# Design review of a minibinder against a YCII-related domain-containing protein

The target was a YCII-related domain-containing protein from a marine sediment metagenome.

Target sequence: MPKFKYYIVYGNGKGWETFEEFNEAFKKFGEVLKKYNMELVLYGSPFGTQEDLVYVMKGNIEDYTSIFGNQDYEDANPIVSGQLTHMVMKP

Starting binder sequence: SEILKELAKIMNEVEDAIDDPDMSPEDVLKELKEALDELRKAKKEVEEALEENDEDSKKLKGILDLIKAMLQAVENLAKFYQRKINQ

In silico complex, binder last:
Amino acid sequence: MPKFKYYIVYGNGKGWETFEEFNEAFKKFGEVLKKYNMELVLYGSPFGTQEDLVYVMKGNIEDYTSIFGNQDYEDANPIVSGQLTHMVMKP
Amino acid sequence: SEILKELAKIMNEVEDAIDDPDMSPEDVLKELKEALDELRKAKKEVEEALEENDEDSKKLKGILDLIKAMLQAVENLAKFYQRKINQ
């Protein structure tokens, strides 16, 4: 039975002028992730002066690897530069 | 797409090894080291593809980030099992 893992992603966003725009971007990202059986668990960053983003995705390894190279994922990903991902593996 | 399937296979083998109650820590560490070798080869292939000025440079950079994340995770697992063996 496939087990889900957590993927902690850091990077730089484009900057949003309002919390509403910021939250809408992540809502759209979450909807795209659901197409690949992934879940957006949490996200955060201050608006207006955004230097860093962090978000957490949840899913099994096969579904996670499948998102890479898909244009809808690439277009919806709020990180535009400096992406760094930590995959949490548990002994 | 083929490299993504290969990466998923490698990580599933890692997961199977760490979840197997019948594997000794030494055998798990051997599997982890084999996975590291495979991931390093994949990283080099992607890095070479990026240097050849491939039109898919954004896609290849995403895959490179993925491989680096996998390497970090497996390297940390290998350190854990090495410490367990040394006890």

All structures and effects on binding described here came from computational prediction, not laboratory measurement.

1. M70S replaced a methionine in the binder's third helix that had rested against target M87. Predicted affinity after the swap stood above that of the starting design, and the variant became the incumbent. The serine only grazed M87, but binder M11 now reached that residue. Binder L4 took over from A8 against target T65, and binder D16 formed a salt bridge with target K3. The long methionine may have crowded the interface, so that shortening it let the first helix settle.

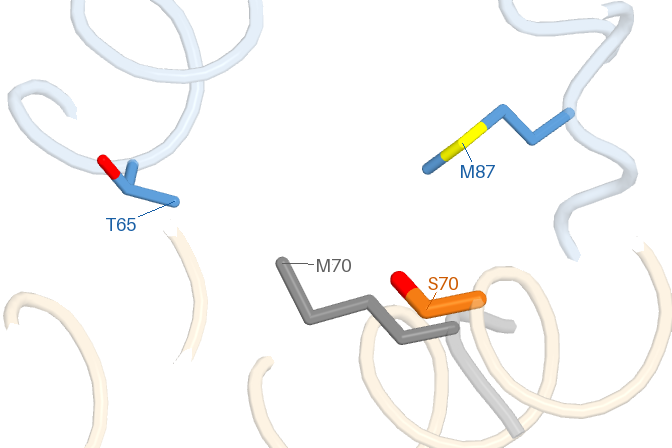
M70S near target T65 and M87, with the old side chain in gray, the new one in orange and target residues in blue. Each close-up shows one of several predicted models, with close polar atoms joined by dashes; the description keeps to bonds found in a majority of the models.

2. D65E/L77K altered two third-helix residues. D65 had lain along target Q83, L84 and T85, hydrogen bonding to Q83 and to both the side chain and backbone of T85, while L77 had touched target M89. Set against the incumbent, the variant was predicted to bind more weakly, and it was dropped. E65 lost the hydrogen bonds, K77 hardly reached M89, and binder E15 shifted from target K5 to F4. Glutamate may have been too long for the strand edge, or lysine too polar beside methionine, but the swaps were not tested separately.

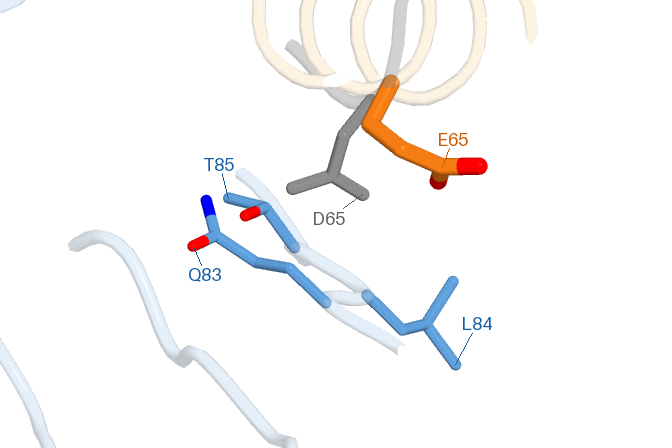
D65E beside target Q83, L84 and T85.

3. I63M/D65H changed a third-helix isoleucine that had brushed target F68, along with the aspartate bonded to target Q83 and T85. The pair was predicted to roughly preserve affinity, and the incumbent stayed. M63 had no lasting contact, and H65 only skimmed Q83. The binder repositioned, bringing its A8 to target T65, M11 to target F4 and E15 to target K3. These contacts may have compensated, which suggested that the D65 hydrogen bonds were not indispensable.

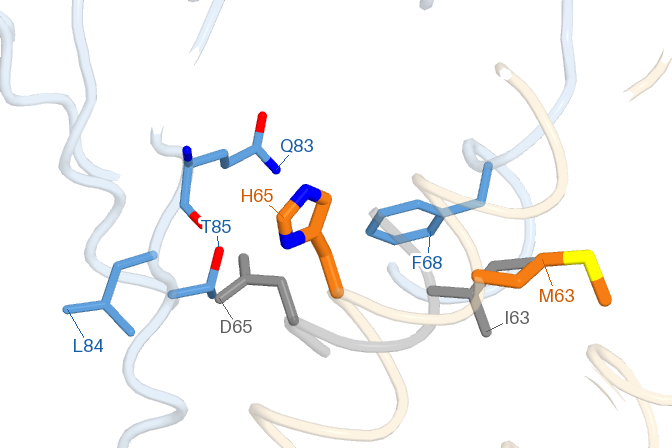
I63M/D65H with target F68, Q83, L84 and T85.

4. E15Y replaced a first-helix glutamate that had touched target K3, K5 and M89 and formed a salt bridge with K5. The swap made little difference to predicted binding and was not kept. The tyrosine retained only the M89 contact. Either the ring's nonpolar contact offset the lost charge pair, or that salt bridge had contributed little.

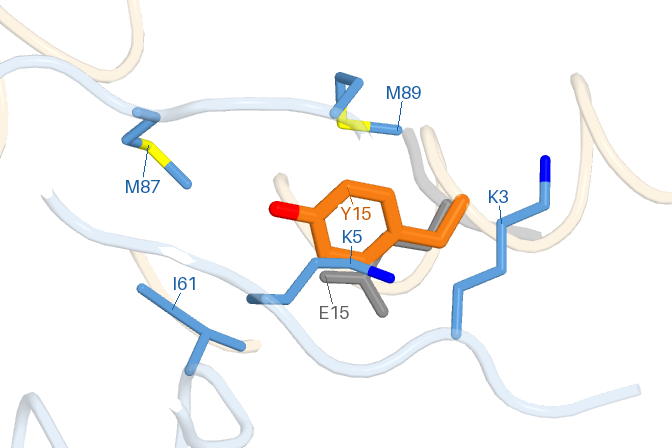
E15Y among target K3, K5, I61, M87 and M89.

5. G62D added a side chain to a third-helix position that had made only a glancing contact with target F68. The binder's modelled grip tightened, and the variant became the incumbent. D62 nestled against target F68 and Q83, although its negative charge lay near that of target E74. Binder E15 moved its salt bridge from target K5 to K3, which binder D16 released. Filling a small gap and removing a flexible glycine from the helix plausibly outweighed the repulsion.

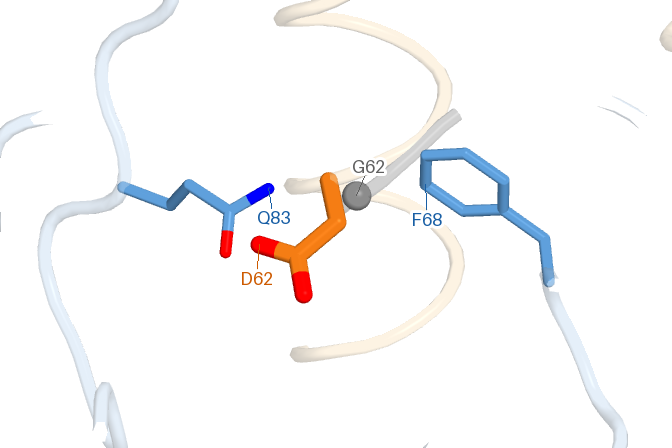
G62D next to target F68 and Q83.

6. E15D/N53H combined swaps in the first and second helices. E15 had been salt-bridged to target K3 and hydrogen bonded to the backbone of target F4, whereas N53 had no lasting target contact. Computed affinity stood above the incumbent's, and both swaps were carried forward. D15 paired with target K5 while binder D19 paired with K3, giving each lysine an acidic partner. Binder M11 moved from target F4 to M89, and binder A73 replaced A69 against target M87. H53 stayed clear of the target, making the shorter acid the likelier cause, though no variant isolated it.

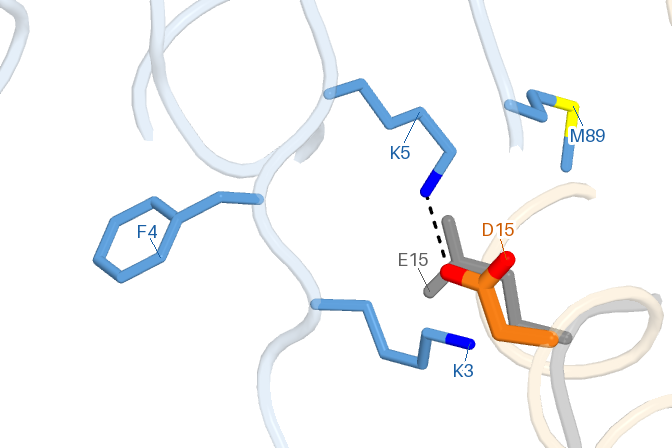
E15D with target K3, F4, K5 and M89.

7. A73I enlarged a third-helix alanine that had sat against target M87 and M89. The variant was predicted to bind more weakly than the incumbent and was discarded. Isoleucine touched the same methionines, while binder M11 lost its contact with M89. The branched side chain probably took up space needed for a close fit without finding a new partner.

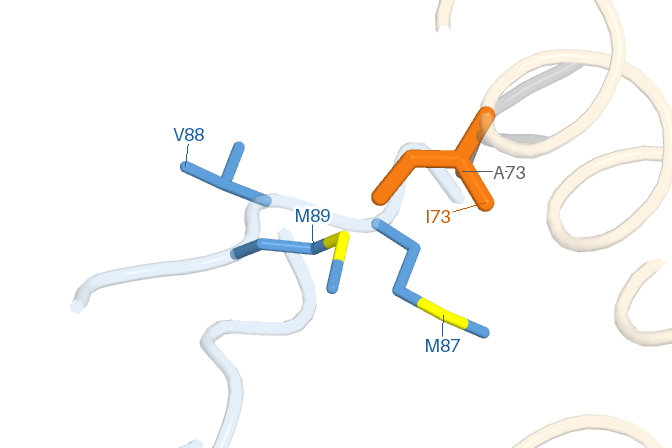
A73I facing target M87, V88 and M89.

8. K59L replaced a third-helix lysine that had lain against target G69. The swap was predicted to enhance affinity, and the variant became the incumbent. Leucine kept the G69 contact and added one with target F68, with no changes elsewhere. The lysine had formed no salt bridge, and a nonpolar side chain was probably better suited to covering the aromatic ring in this loop.

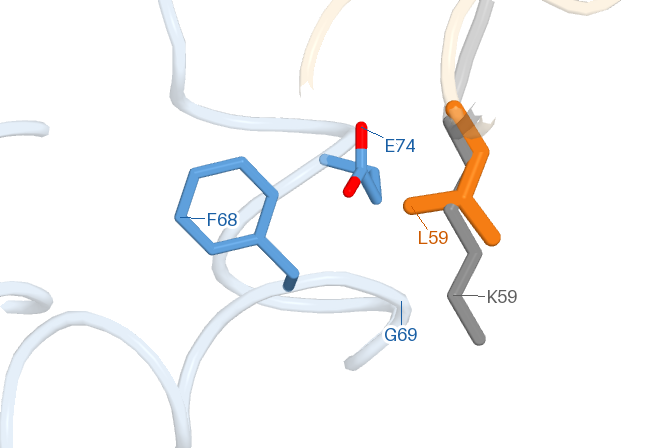
K59L near target F68, G69 and E74.

9. D62W put tryptophan in place of the aspartate that had touched target F68 and Q83 and sat near target E74. The swap impaired predicted binding, so D62 was retained. The ring kept those neighbours, reached target Y73 and N77, and hydrogen bonded to Q83. However, binder K58 lost its hydrogen bond to the backbone of target I79 and its contact with target V80. Despite removing the charge repulsion and touching more of the target, tryptophan seemed too bulky for this site.

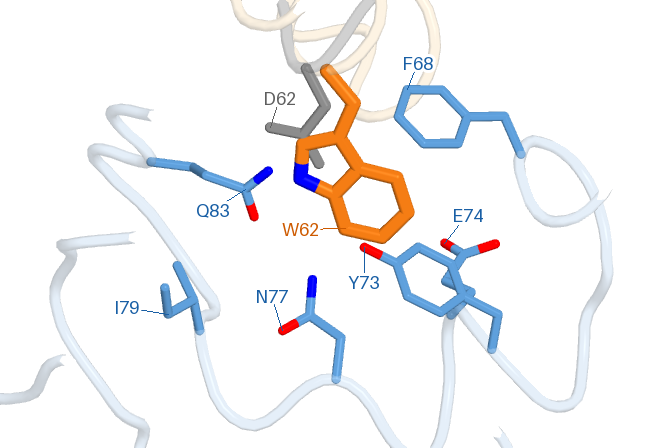
D62W among target F68, Y73, E74, N77, I79 and Q83.

10. K43E/F80Y reversed a charge in the second helix and added a hydroxyl to a ring in the third. Neither old residue had a persistent target contact in the incumbent. The predicted grip remained much as it was, and neither swap was kept. Both new side chains also stayed off the target, which probably explained the tolerance.

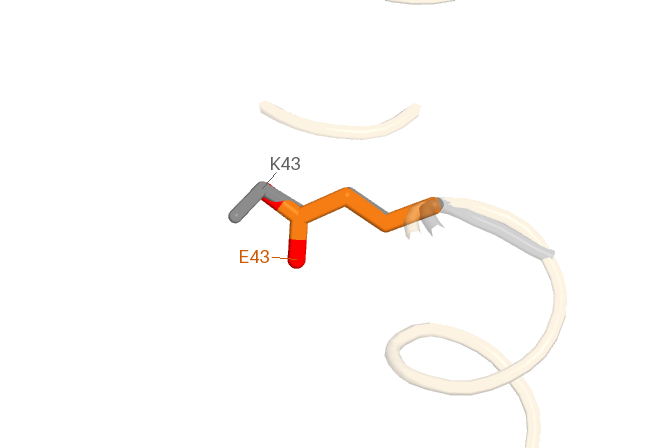
K43E, with no target residue close enough to draw.

11. L50I exchanged a second-helix leucine, which had not engaged the target, for its isomer. Predicted affinity stood about level with the incumbent's, and L50 stayed. Isoleucine made no lasting contact either, and such a conservative swap presumably left the helix bundle little changed.

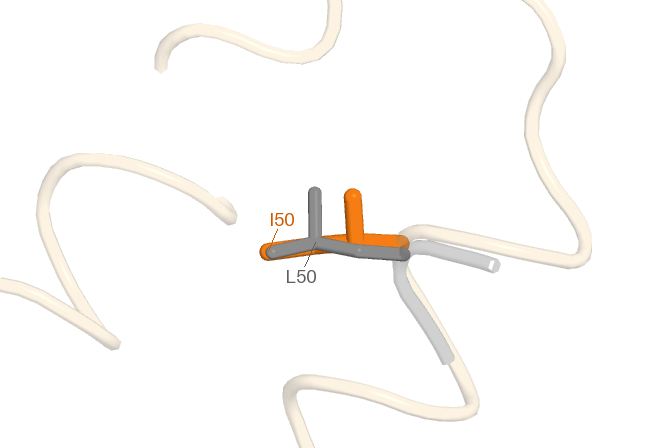
L50I, with no target residue in range.

12. P21G replaced a binder loop proline that had no regular contact with the target. Variant and incumbent were predicted to bind about equally, and the swap was set aside. Glycine likewise found no partner, and any added loop flexibility apparently mattered little to the interface.

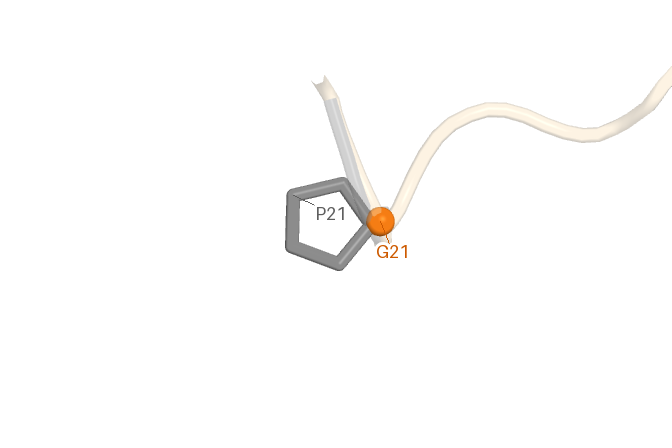
P21G, with no target residue nearby.

13. I67V trimmed a third-helix isoleucine that had not been in consistent contact with the target. The swap was predicted to leave affinity largely intact and was not adopted. Valine also stayed out of the interface, and its similar branched, nonpolar shape probably preserved the local structure.

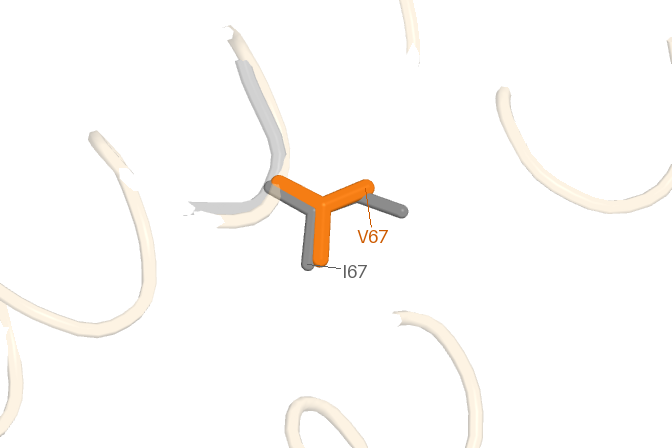
I67V, shown without target residues because none lay close enough.

14. M11K substituted lysine for the first-helix methionine that had rested against target I61 and M89. The swap severely impaired predicted binding and was rejected. No reliable binding arrangement emerged, so new contacts could not be assigned. Lysine is similar to methionine in length, and the likely problem was forcing its charge into a hydrophobic patch close to the positive charge of target K5.

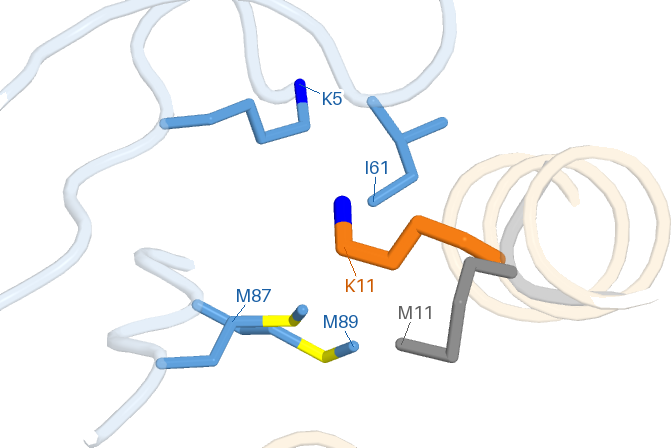
M11K with target K5, I61, M87 and M89.

15. F80Y, on its own, altered the third-helix phenylalanine that had no stable hold on the target. The modelled grip was essentially unchanged, and the incumbent stayed. Tyrosine gained no target contact, so its hydroxyl apparently had nothing to add to the interface.

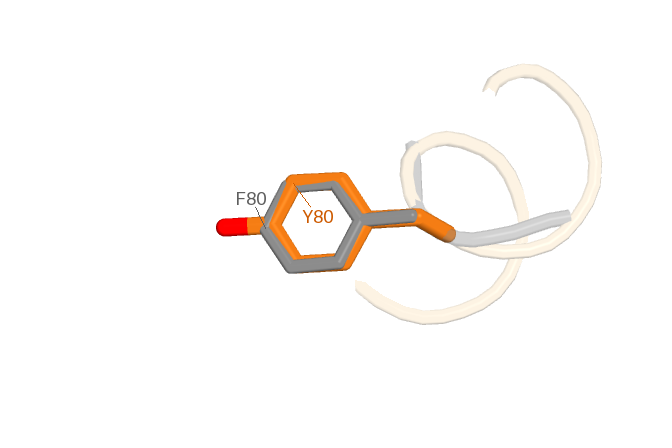
F80Y, with no target residue within drawing distance.

16. P25N/F80Y paired the same tyrosine swap with replacement of a second-helix proline. Neither original residue had reliably touched the target. Computed affinity stood roughly level with the incumbent's, and both swaps were left behind. N25 and Y80 also remained outside the interface, consistent with the lack of an effect.

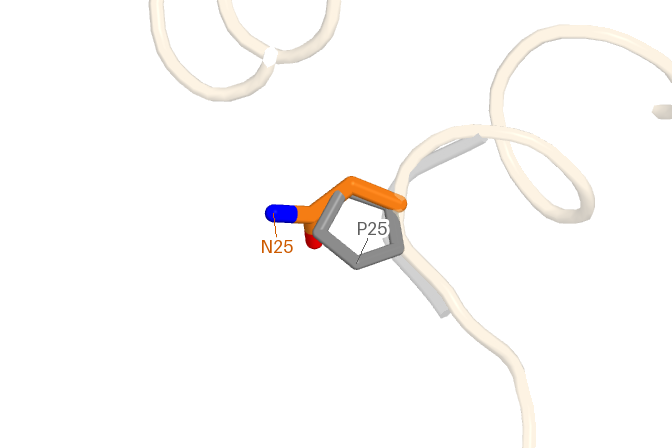
P25N, with no target residue near enough to show.

17. N12D placed a negative charge on a first-helix residue that had hydrogen bonded to target E62. The variant was predicted to bind about as well as the incumbent and was not kept. The hydrogen bond gave way to a close approach of like charges, while binder L77 and F80 picked up contacts with target P91. Those gains may have offset the cost, or the original bond may have been worth little.

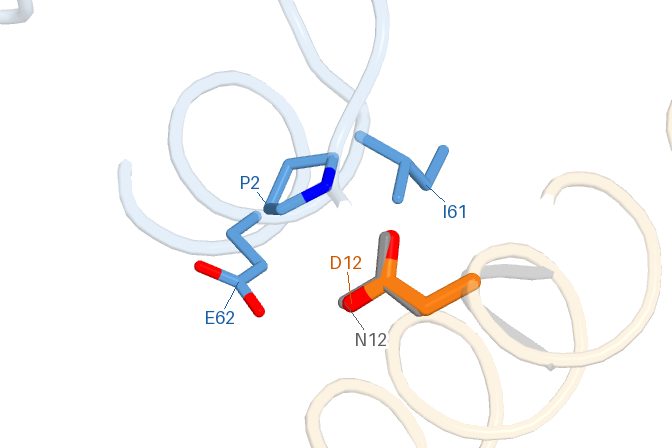
N12D near target P2, I61 and E62.

18. A8T replaced a first-helix alanine that had touched target I61 and E62. The swap was predicted to more or less preserve affinity, and A8 stayed. Threonine kept the E62 contact and hydrogen bonded to target T65, but no longer lay against I61. Binder M11 gained target M87, while binder N12 lost its bond to target E62. These exchanges appeared to cancel.

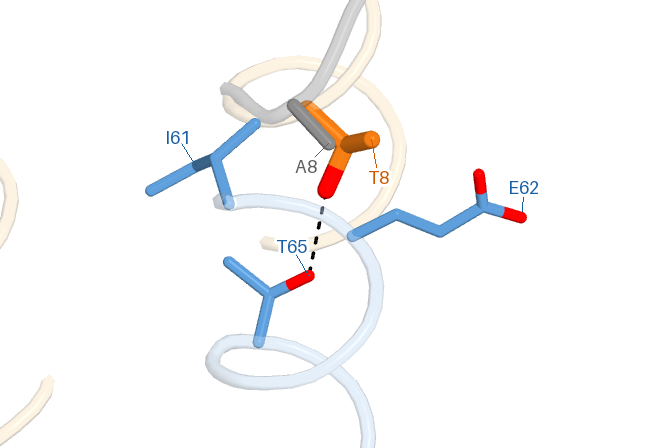
A8T beside target I61, E62 and T65.

19. S70V put a small nonpolar side chain in place of the third-helix serine that had only grazed target M87. The swap made no clear difference to predicted binding, and S70 was retained. Valine made fuller contact with M87, and binder M11 reached target K5 and M87, but binder A73 lost its M87 contact. The earlier benefit of serine therefore probably came from being shorter than methionine rather than from its hydroxyl.

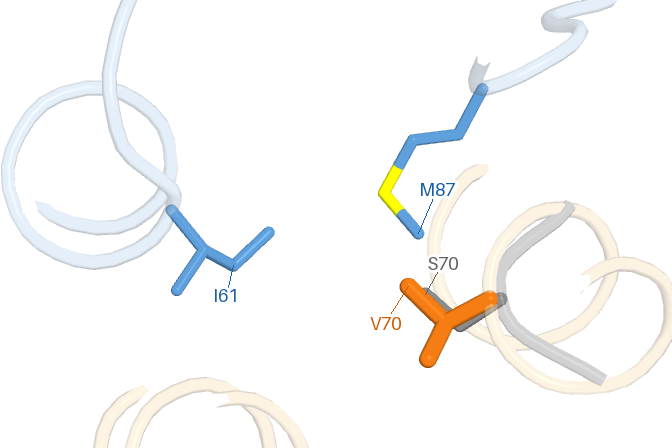
S70V with target I61 and M87.

The best design overall was variant 8, which carried E15D/N53H/K59L/G62D/M70S. It was predicted to bind far better than the starting design, and its interface was modelled with confidence.

Final binder sequence: SEILKELAKIMNEVDDAIDDPDMSPEDVLKELKEALDELRKAKKEVEEALEEHDEDSKLLKDILDLIKASLQAVENLAKFYQRKINQ

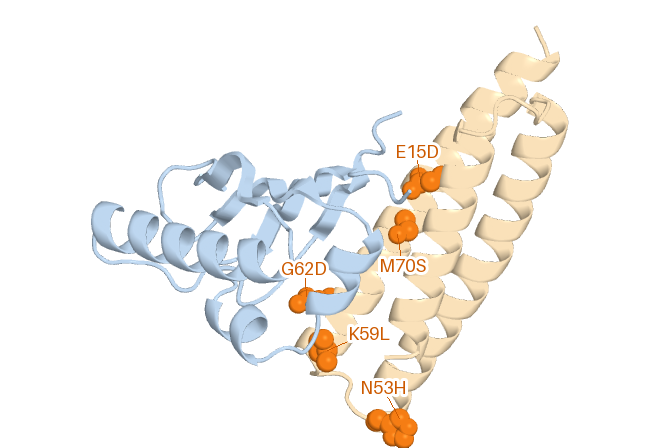
The final complex, with the target in pale blue, the binder in pale orange and side chains that differ from the start as orange spheres.

The predictions favored a close-fitting hydrophobic center built from the binder's first and third helices. Binder M11 covered target I61 and M89, and introducing lysine there was the most damaging swap. Around target M87 and M89, compact side chains were preferred: alanine at binder position 73, and serine or valine at 70, with binder L77 also meeting M89. Target F68 was best served by the binder's leucines at 4, 59 and 66, together with a modest side chain at 62, where aspartate did better than either glycine or tryptophan.

At the polar edges, the favored design set binder D15 and D19 against target K5 and K3, binder D65 against target T85, and binder K58 against the backbone of target I79. The case for any individual polar bond was less firm, since variants lacking the bonds at binder positions 12, 15 or 65 could match the incumbent. The predictions argued against positive charge at binder position 11, excess bulk at 62, 70 or 73, and the D65E/L77K combination. Swaps confined to positions away from the interface brought no predicted gain.